Biochemist: The target is a ThiS family protein from Actinomycetes: MTQVRYFAAAAEAAGRHGESLAAATVGELRELMVARHGETLERVLSRCSLLVDGVASPDDVFLDDDTVVDVLPPFAGG

The starting antibody Fv is: VH: QVQLVESGGGLIQPGGSLRLSCAVSGFTFSEASMTWVRQAPGKGLEWVSVILKQGVIRYADSVVGRFTISRDNSKNTLYLQMNSLRAEDTAVYYCASKTPRDSYGFSLDYWGQGTLVTVSS VL: DIQMTQSPSTLSASVGDRVTITCRASQSIDDYLAWYQQKPGKAPKLLIYDTDKLQSGVPSRFSGSGSGTEFTLTISSLQPDDFATYYCQQLDGDFPLTFGQGTKVDIK

Computed backbone of the complex, before any changes:
Amino acid sequence: MTQVRYFAAAAEAAGRHGESLAAATVGELRELMVARHGETLERVLSRCSLLVDGVASPDDVFLDDDTVVDVLPPFAGG
Amino acid sequence: QVQLVESGGGLIQPGGSLRLSCAVSGFTFSEASMTWVRQAPGKGLEWVSVILKQGVIRYADSVVGRFTISRDNSKNTLYLQMNSLRAEDTAVYYCASKTPRDSYGFSLDYWGQGTLVTVSS
Amino acid sequence: DIQMTQSPSTLSASVGDRVTITCRASQSIDDYLAWYQQKPGKAPKLLIYDTDKLQSGVPSRFSGSGSGTEFTLTISSLQPDDFATYYCQQLDGDFPLTFGQGTKVDIK
Repeated sequence: MTQVRYFAAAAEAAGRHGESLAAATVGELRELMVARHGETLERVLSRCSLLVDGVASPDDVFLDDDTVVDVLPPFAGG
Repeated sequence: QVQLVESGGGLIQPGGSLRLSCAVSGFTFSEASMTWVRQAPGKGLEWVSVILKQGVIRYADSVVGRFTISRDNSKNTLYLQMNSLRAEDTAVYYCASKTPRDSYGFSLDYWGQGTLVTVSS
Repeated sequence: DIQMTQSPSTLSASVGDRVTITCRASQSIDDYLAWYQQKPGKAPKLLIYDTDKLQSGVPSRFSGSGSGTEFTLTISSLQPDDFATYYCQQLDGDFPLTFGQGTKVDIK
């Protein structure tokens, strides 16, 4: 199971700070998060960086059972 | 004017195969998550499989390894290939969709009228 | 997997009655619960999504509530069109989607 951590607006949209999901890639993980949490999270995710063990990663990056993915929205500019 | 129309059901012997189709119109098919749900006669609803809009697939334990869900976005059509059919697969098979809307959950907005699959000797 | 148990399995009611159907989850779930209506020979129809939000075109006599492990569908004044079977449904975590076993509302 991949561990997901949600920050800021992503945590608000997901209604939680973390969860475990079974996904083989970043892209699969993104789609499972949207299936669970709906279009409110989908909108937020479109602006987020997904960091695989601290490294911003595209959808085709593989995940394993010990991987942590951080969902980091951009900061709103002041 | 959303329509989901299932076809391909019928009577088949155990061990046989059938392919179900669901033709969709009235919404942007490529943006929908598509689901098969079945209902045995006189029984409740049972989820069978889902294909999400970007291609992630999940199956119920009762059908994994025997059924294959697929979609053809160019034809607005969802498919279910059913192999190694058993008597317990006898049911009305519905296709159903989750389309984009403001929500937090996974609920099925639109349903077809179903197609009957009967698996009997 | 999360089990959804509906009660009652069957109820008899008269036009004008207030009807309440309960759906219990085997563990605490998010407020993402849906309710469906199904008439004989017809497909299910979405009534309520996200626990308490009415689907477009659904009469206001239908309402949903609940959280955690207990959710309810209420029909404030039963109409002839409401005699049907009702199902709850959830997704909390990965698939499968799970449905309650159904509640049949019959005419008394």

Structural biologist: Every structure and outcome here is a computed prediction, without experimental confirmation.

Biochemist: Numbering each chain sequentially, are VH L52I, VH Y104F and VL G93F together likely to strengthen binding?

Structural biologist: No, they are predicted to weaken it. VH L52 originally rests against target E31 and A35, while the other two only graze the target. The variant has no reliable pose, so the cause is unclear.

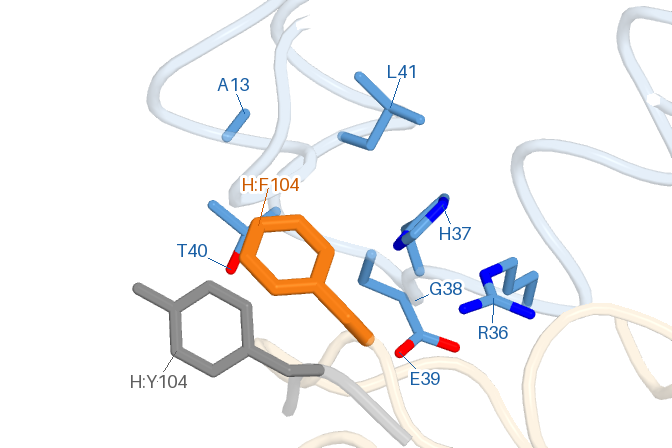
VH Y104F near target R36 and H37, with the old side chain gray, the new orange and target residues blue. Here and below, any dashes link polar atoms that lie close in one sampled model; some don't hold up in repeat predictions, and the text doesn't count them.

Biochemist: Is the effect of VH V56N, K98N and S103K on affinity positive, negative or null?

Structural biologist: About null, as predicted. Of these, only VH V56 starts with firm contacts, to target E28 and E31. The variant's placement is too uncertain to show what replaces them.

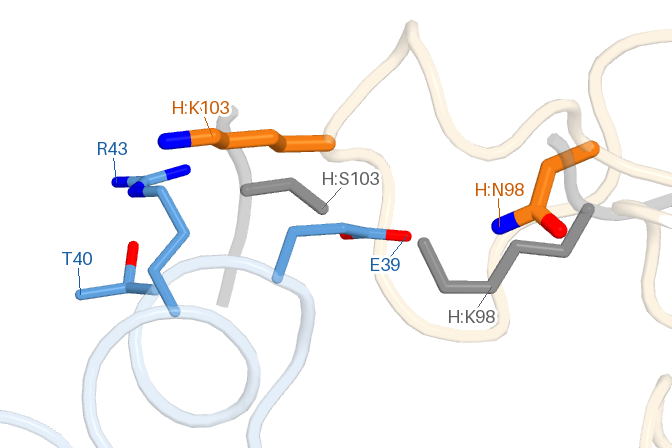
VH S103K and K98N with target E39, T40 and R43.

Biochemist: Does binding rise after VH Y104F and G105A?

Structural biologist: No, predicted binding falls. Both original residues skim target R36. Losing a hydroxyl or restricting glycine's flexible backbone might hurt, but no dependable pose settles it.

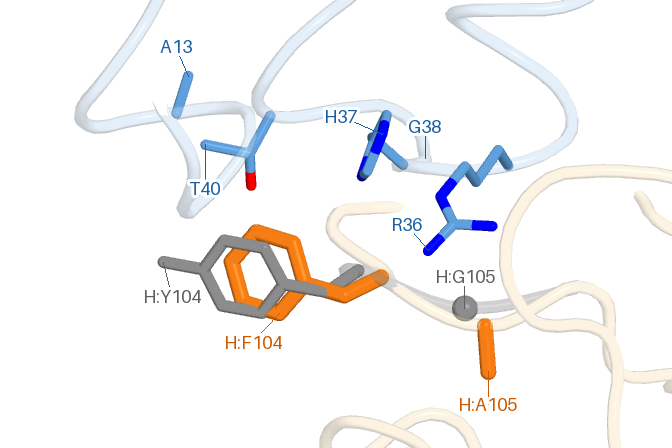
VH Y104F and G105A near target R36, H37 and G38.

Biochemist: Is VH L52Y with VL L91M and G93Y likely to help?

Structural biologist: No, it is expected to weaken binding. The tyrosines add bulk beside target E31, A35 and R36, so crowding is possible, though the variant cannot be placed reliably.

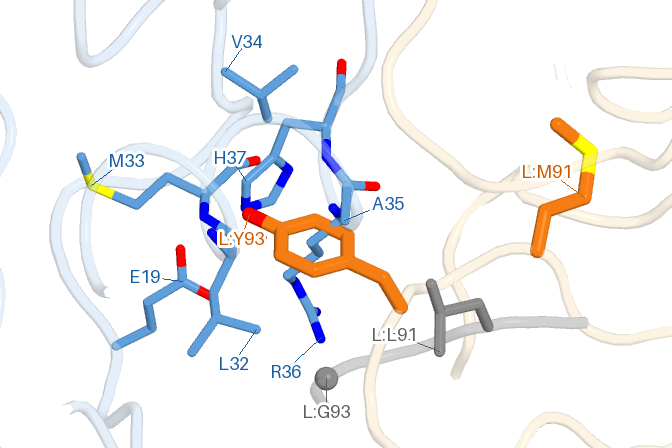
VL G93Y and L91M near target E19, L32 and R36.

Biochemist: What is the effect of VL D94Y on affinity?

Structural biologist: Essentially null in the prediction. The aspartate only brushes target A22 and L32, and tyrosine finds no lasting partner.

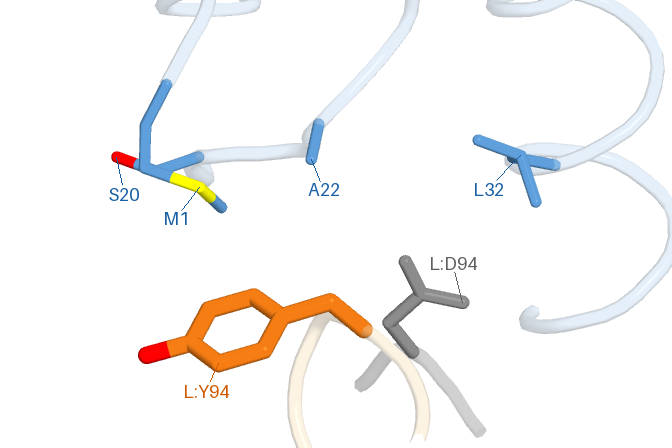
VL D94Y with target M1, S20, A22 and L32.

Biochemist: Does binding rise after VH K53R?

Structural biologist: No, predicted binding stays flat, leaving the start as the running best. Either positive residue forms a salt bridge with target E42 and a backbone hydrogen bond to target E31.

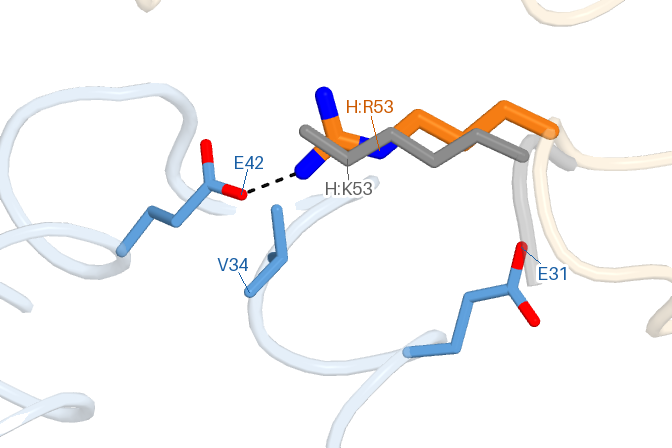
VH K53R with target E31, V34 and E42.

Biochemist: Is VH K53R together with VH Y104H likely to strengthen binding?

Structural biologist: Yes, the predicted gain is large, and this becomes the running best. Since VH K53R alone is neutral, the histidine appears decisive, by itself or with the arginine. It only grazes target R36, but VH S103 now packs against target H37, VH G105 bonds backbone to backbone with target R36, and VL D31 pairs with target R16. VL D92 loses its salt bridge to target R36. Perhaps a ring smaller and more polar than tyrosine or phenylalanine lets the loop settle closer.

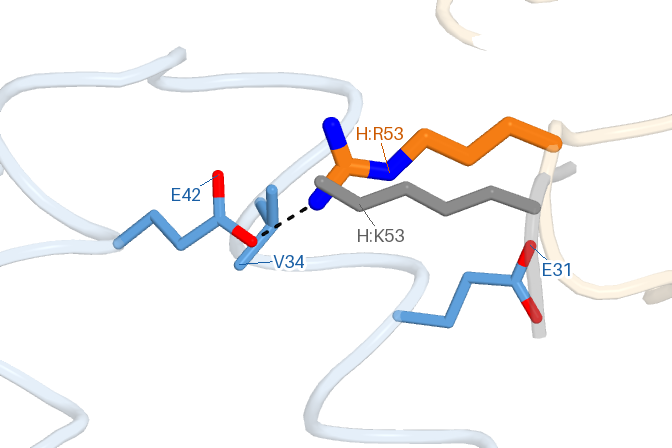
VH K53R beside target E31, V34 and E42.

Biochemist: Are VH R101G, VH F106Y and VL D31Y positive, negative or null for affinity?

Structural biologist: Strongly negative, by prediction. Glycine keeps VH R101's backbone bond to target E39 but loses its salt bridges to target E39 and E42. The VL D31 bridge to target R16 also goes, while either ring at VH 106 meets target A35. Lost charge pairing is a plausible cause.

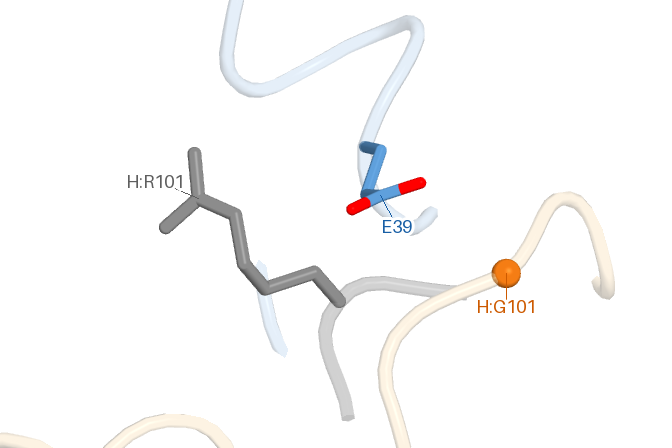
VH R101G beside target E39.

Biochemist: Does binding rise after VH R101Y and VL G93W?

Structural biologist: No, modelled binding falls. Tryptophan turns faint contacts into packing against target M1, S20 and A22, with a backbone bond to the last. But tyrosine hardly reaches target E39, and losing both of arginine's salt bridges may outweigh those gains.

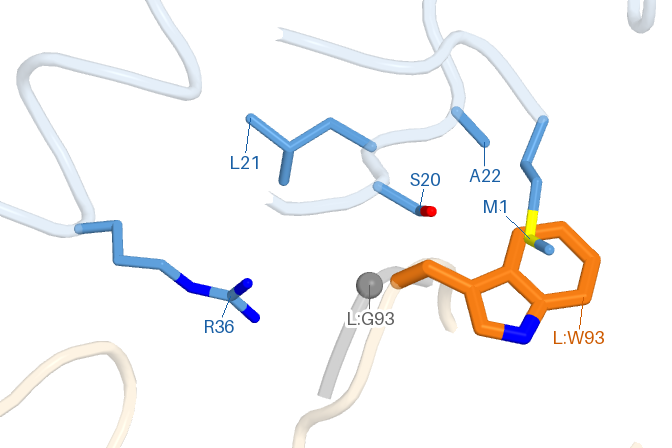
VL G93W with target M1, S20 and A22.

Biochemist: On this running best, is VL D94Y likely to strengthen binding?

Structural biologist: No, weaker binding is predicted. Its packing shifts from target A22 to M1 and L21. Although VL Y32 gains contact with target H37, VH L52, G55 and S103 each lose an interaction, suggesting that the ring shifts the wider fit.

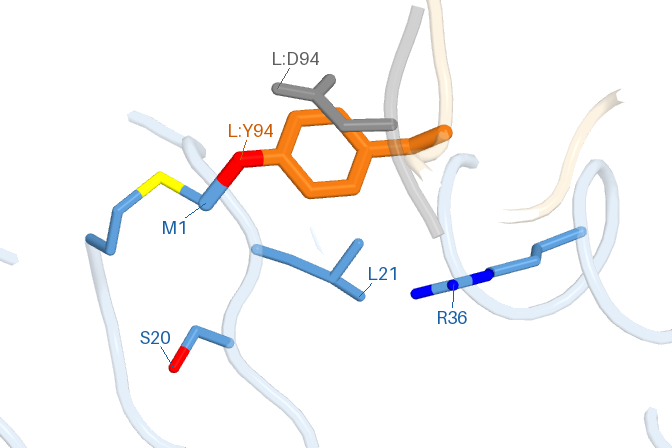
VL D94Y near target M1, S20 and L21.

Biochemist: Which way do VH R58H and R101Y move affinity?

Structural biologist: The computed effect is negative. The shorter histidine trades a salt bridge with target E28 for a hydrogen bond and loses the bond to target A22's backbone. Tyrosine again gives up the bridges to target E39 and E42. These glutamates seem to favor long, positive partners.

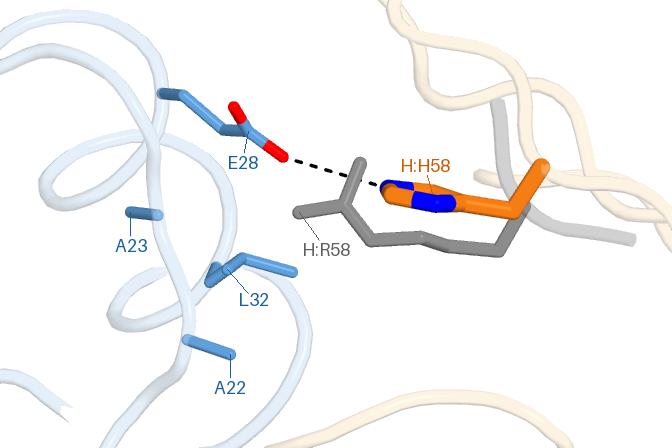
VH R58H with target A22, E28 and L32.

Biochemist: Does binding rise after VH S103M and VL G93I?

Structural biologist: No, it falls sharply in the prediction. Methionine loses serine's packing against target H37, and isoleucine makes only glancing contacts, as glycine does. VL D31 and Y32 also lose their bonds to target R16 and E19, respectively. The extra bulk may displace neighboring loops.

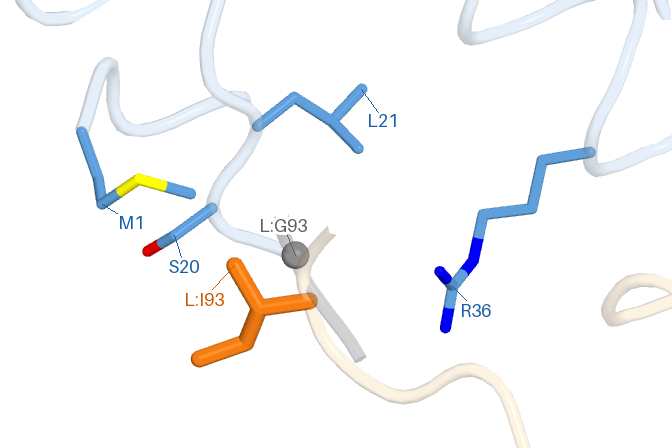
VL G93I near target M1, S20, L21 and R36.

Biochemist: Is VL L91I likely to strengthen binding?

Structural biologist: Yes, it is predicted to, and it joins the running best. This position loses its backbone bond to target R36, and VL D94 leaves target A22. However, VH F106 and VL F95 now pack against target L32, and VL D92 regains its bridge to target R36. Branching nearer the backbone may position those neighbors better.

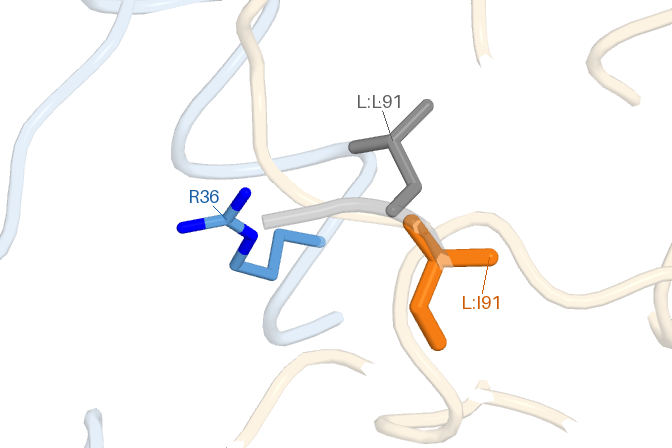
VL L91I beside target R36.

Biochemist: Is the effect of VL L33A, D52S and D92A positive, negative or null?

Structural biologist: Positive for predicted affinity, so all three carry forward. VL 92 swaps its salt bridge with target R36 for a backbone hydrogen bond. The other two have no stable target contact before or after. The contacts don't clearly explain the gain, and no single change can be credited.

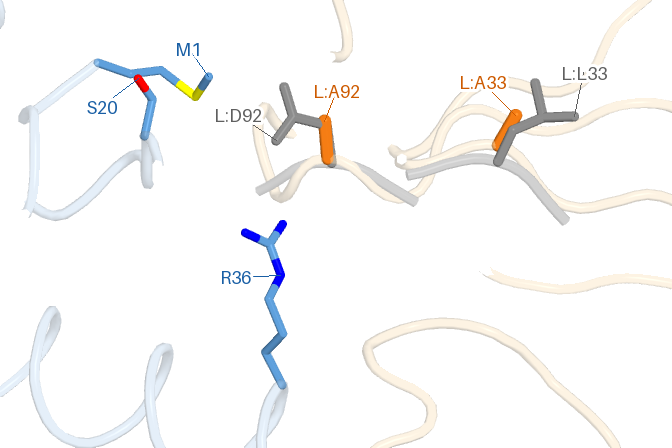
VL D92A and L33A with target M1, S20 and R36.

Biochemist: Does binding rise after VH I57T with VL Y32F and D94Y?

Structural biologist: No, predicted binding drops steeply. Phenylalanine still packs against target R16 and R36 but, lacking the hydroxyl, loses hydrogen bonds to target R16 and E19. VL 94 stays against target M1, and VH 57 has no steady contact either way. VH R101 also loses interactions with target E39 and E42, so several causes are possible.

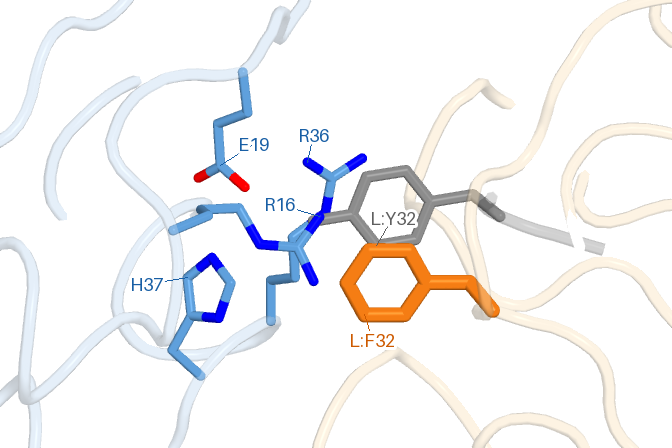
VL Y32F with target R16, E19 and R36.

Biochemist: Is VL D94Y alone now likely to strengthen binding?

Structural biologist: No, a large loss is predicted. The ring keeps target M1 and adds target S20, but VH R101 loses its bridge to target E42, and backbone bonds from VH D102 to target G38 and VL I91 to target R36 disappear. This change could therefore explain the previous variant's drop too.

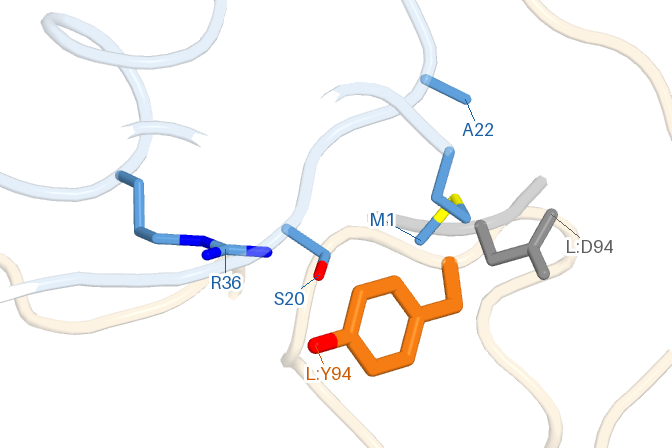
VL D94Y with target M1, S20, A22 and R36.

Biochemist: Which design is best overall?

Structural biologist: The one carrying VH K53R and Y104H with VL L33A, D52S, L91I and D92A, predicted to bind far better than the start: VH: QVQLVESGGGLIQPGGSLRLSCAVSGFTFSEASMTWVRQAPGKGLEWVSVILRQGVIRYADSVVGRFTISRDNSKNTLYLQMNSLRAEDTAVYYCASKTPRDSHGFSLDYWGQGTLVTVSS VL: DIQMTQSPSTLSASVGDRVTITCRASQSIDDYAAWYQQKPGKAPKLLIYDTSKLQSGVPSRFSGSGSGTEFTLTISSLQPDDFATYYCQQIAGDFPLTFGQGTKVDIK

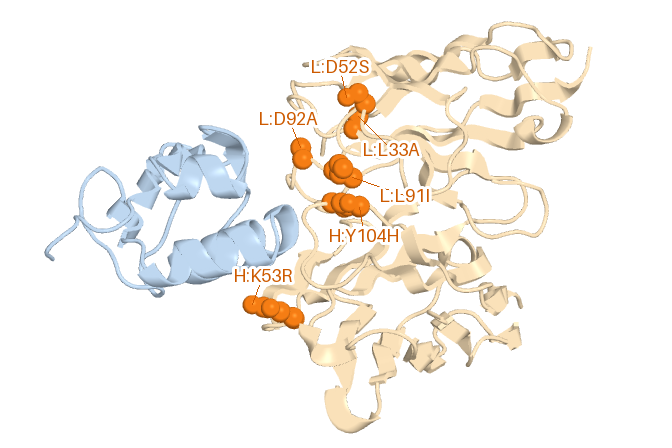
The final complex, with the target pale blue, the binder pale orange and changed side chains as orange spheres.

Biochemist: What does this target want from a binder?

Structural biologist: The predictions favor positive side chains facing its glutamates: VH R58 at target E28, VH R101 at target E39 and E42, and VH R53 at target E42. Target R16 takes the acidic VL D31, while VL Y32 hydrogen-bonds to target R16 and E19. Hydrophobic VH L52, VH F106 and VL F95 cover target L32.

Much of the rest is backbone bonding, from VH 53 through 56 to target E31, and from VH G105, VL I91 and VL A92 to target R36. Loop fit therefore seems important, with histidine favored at VH 104 and isoleucine at VL 91.

The predictions disfavor tyrosine at VL 94, increasingly so as the design improves. Variants that replace VH R101 or L52, or enlarge VL G93, also fare worse, though those changes always come with others.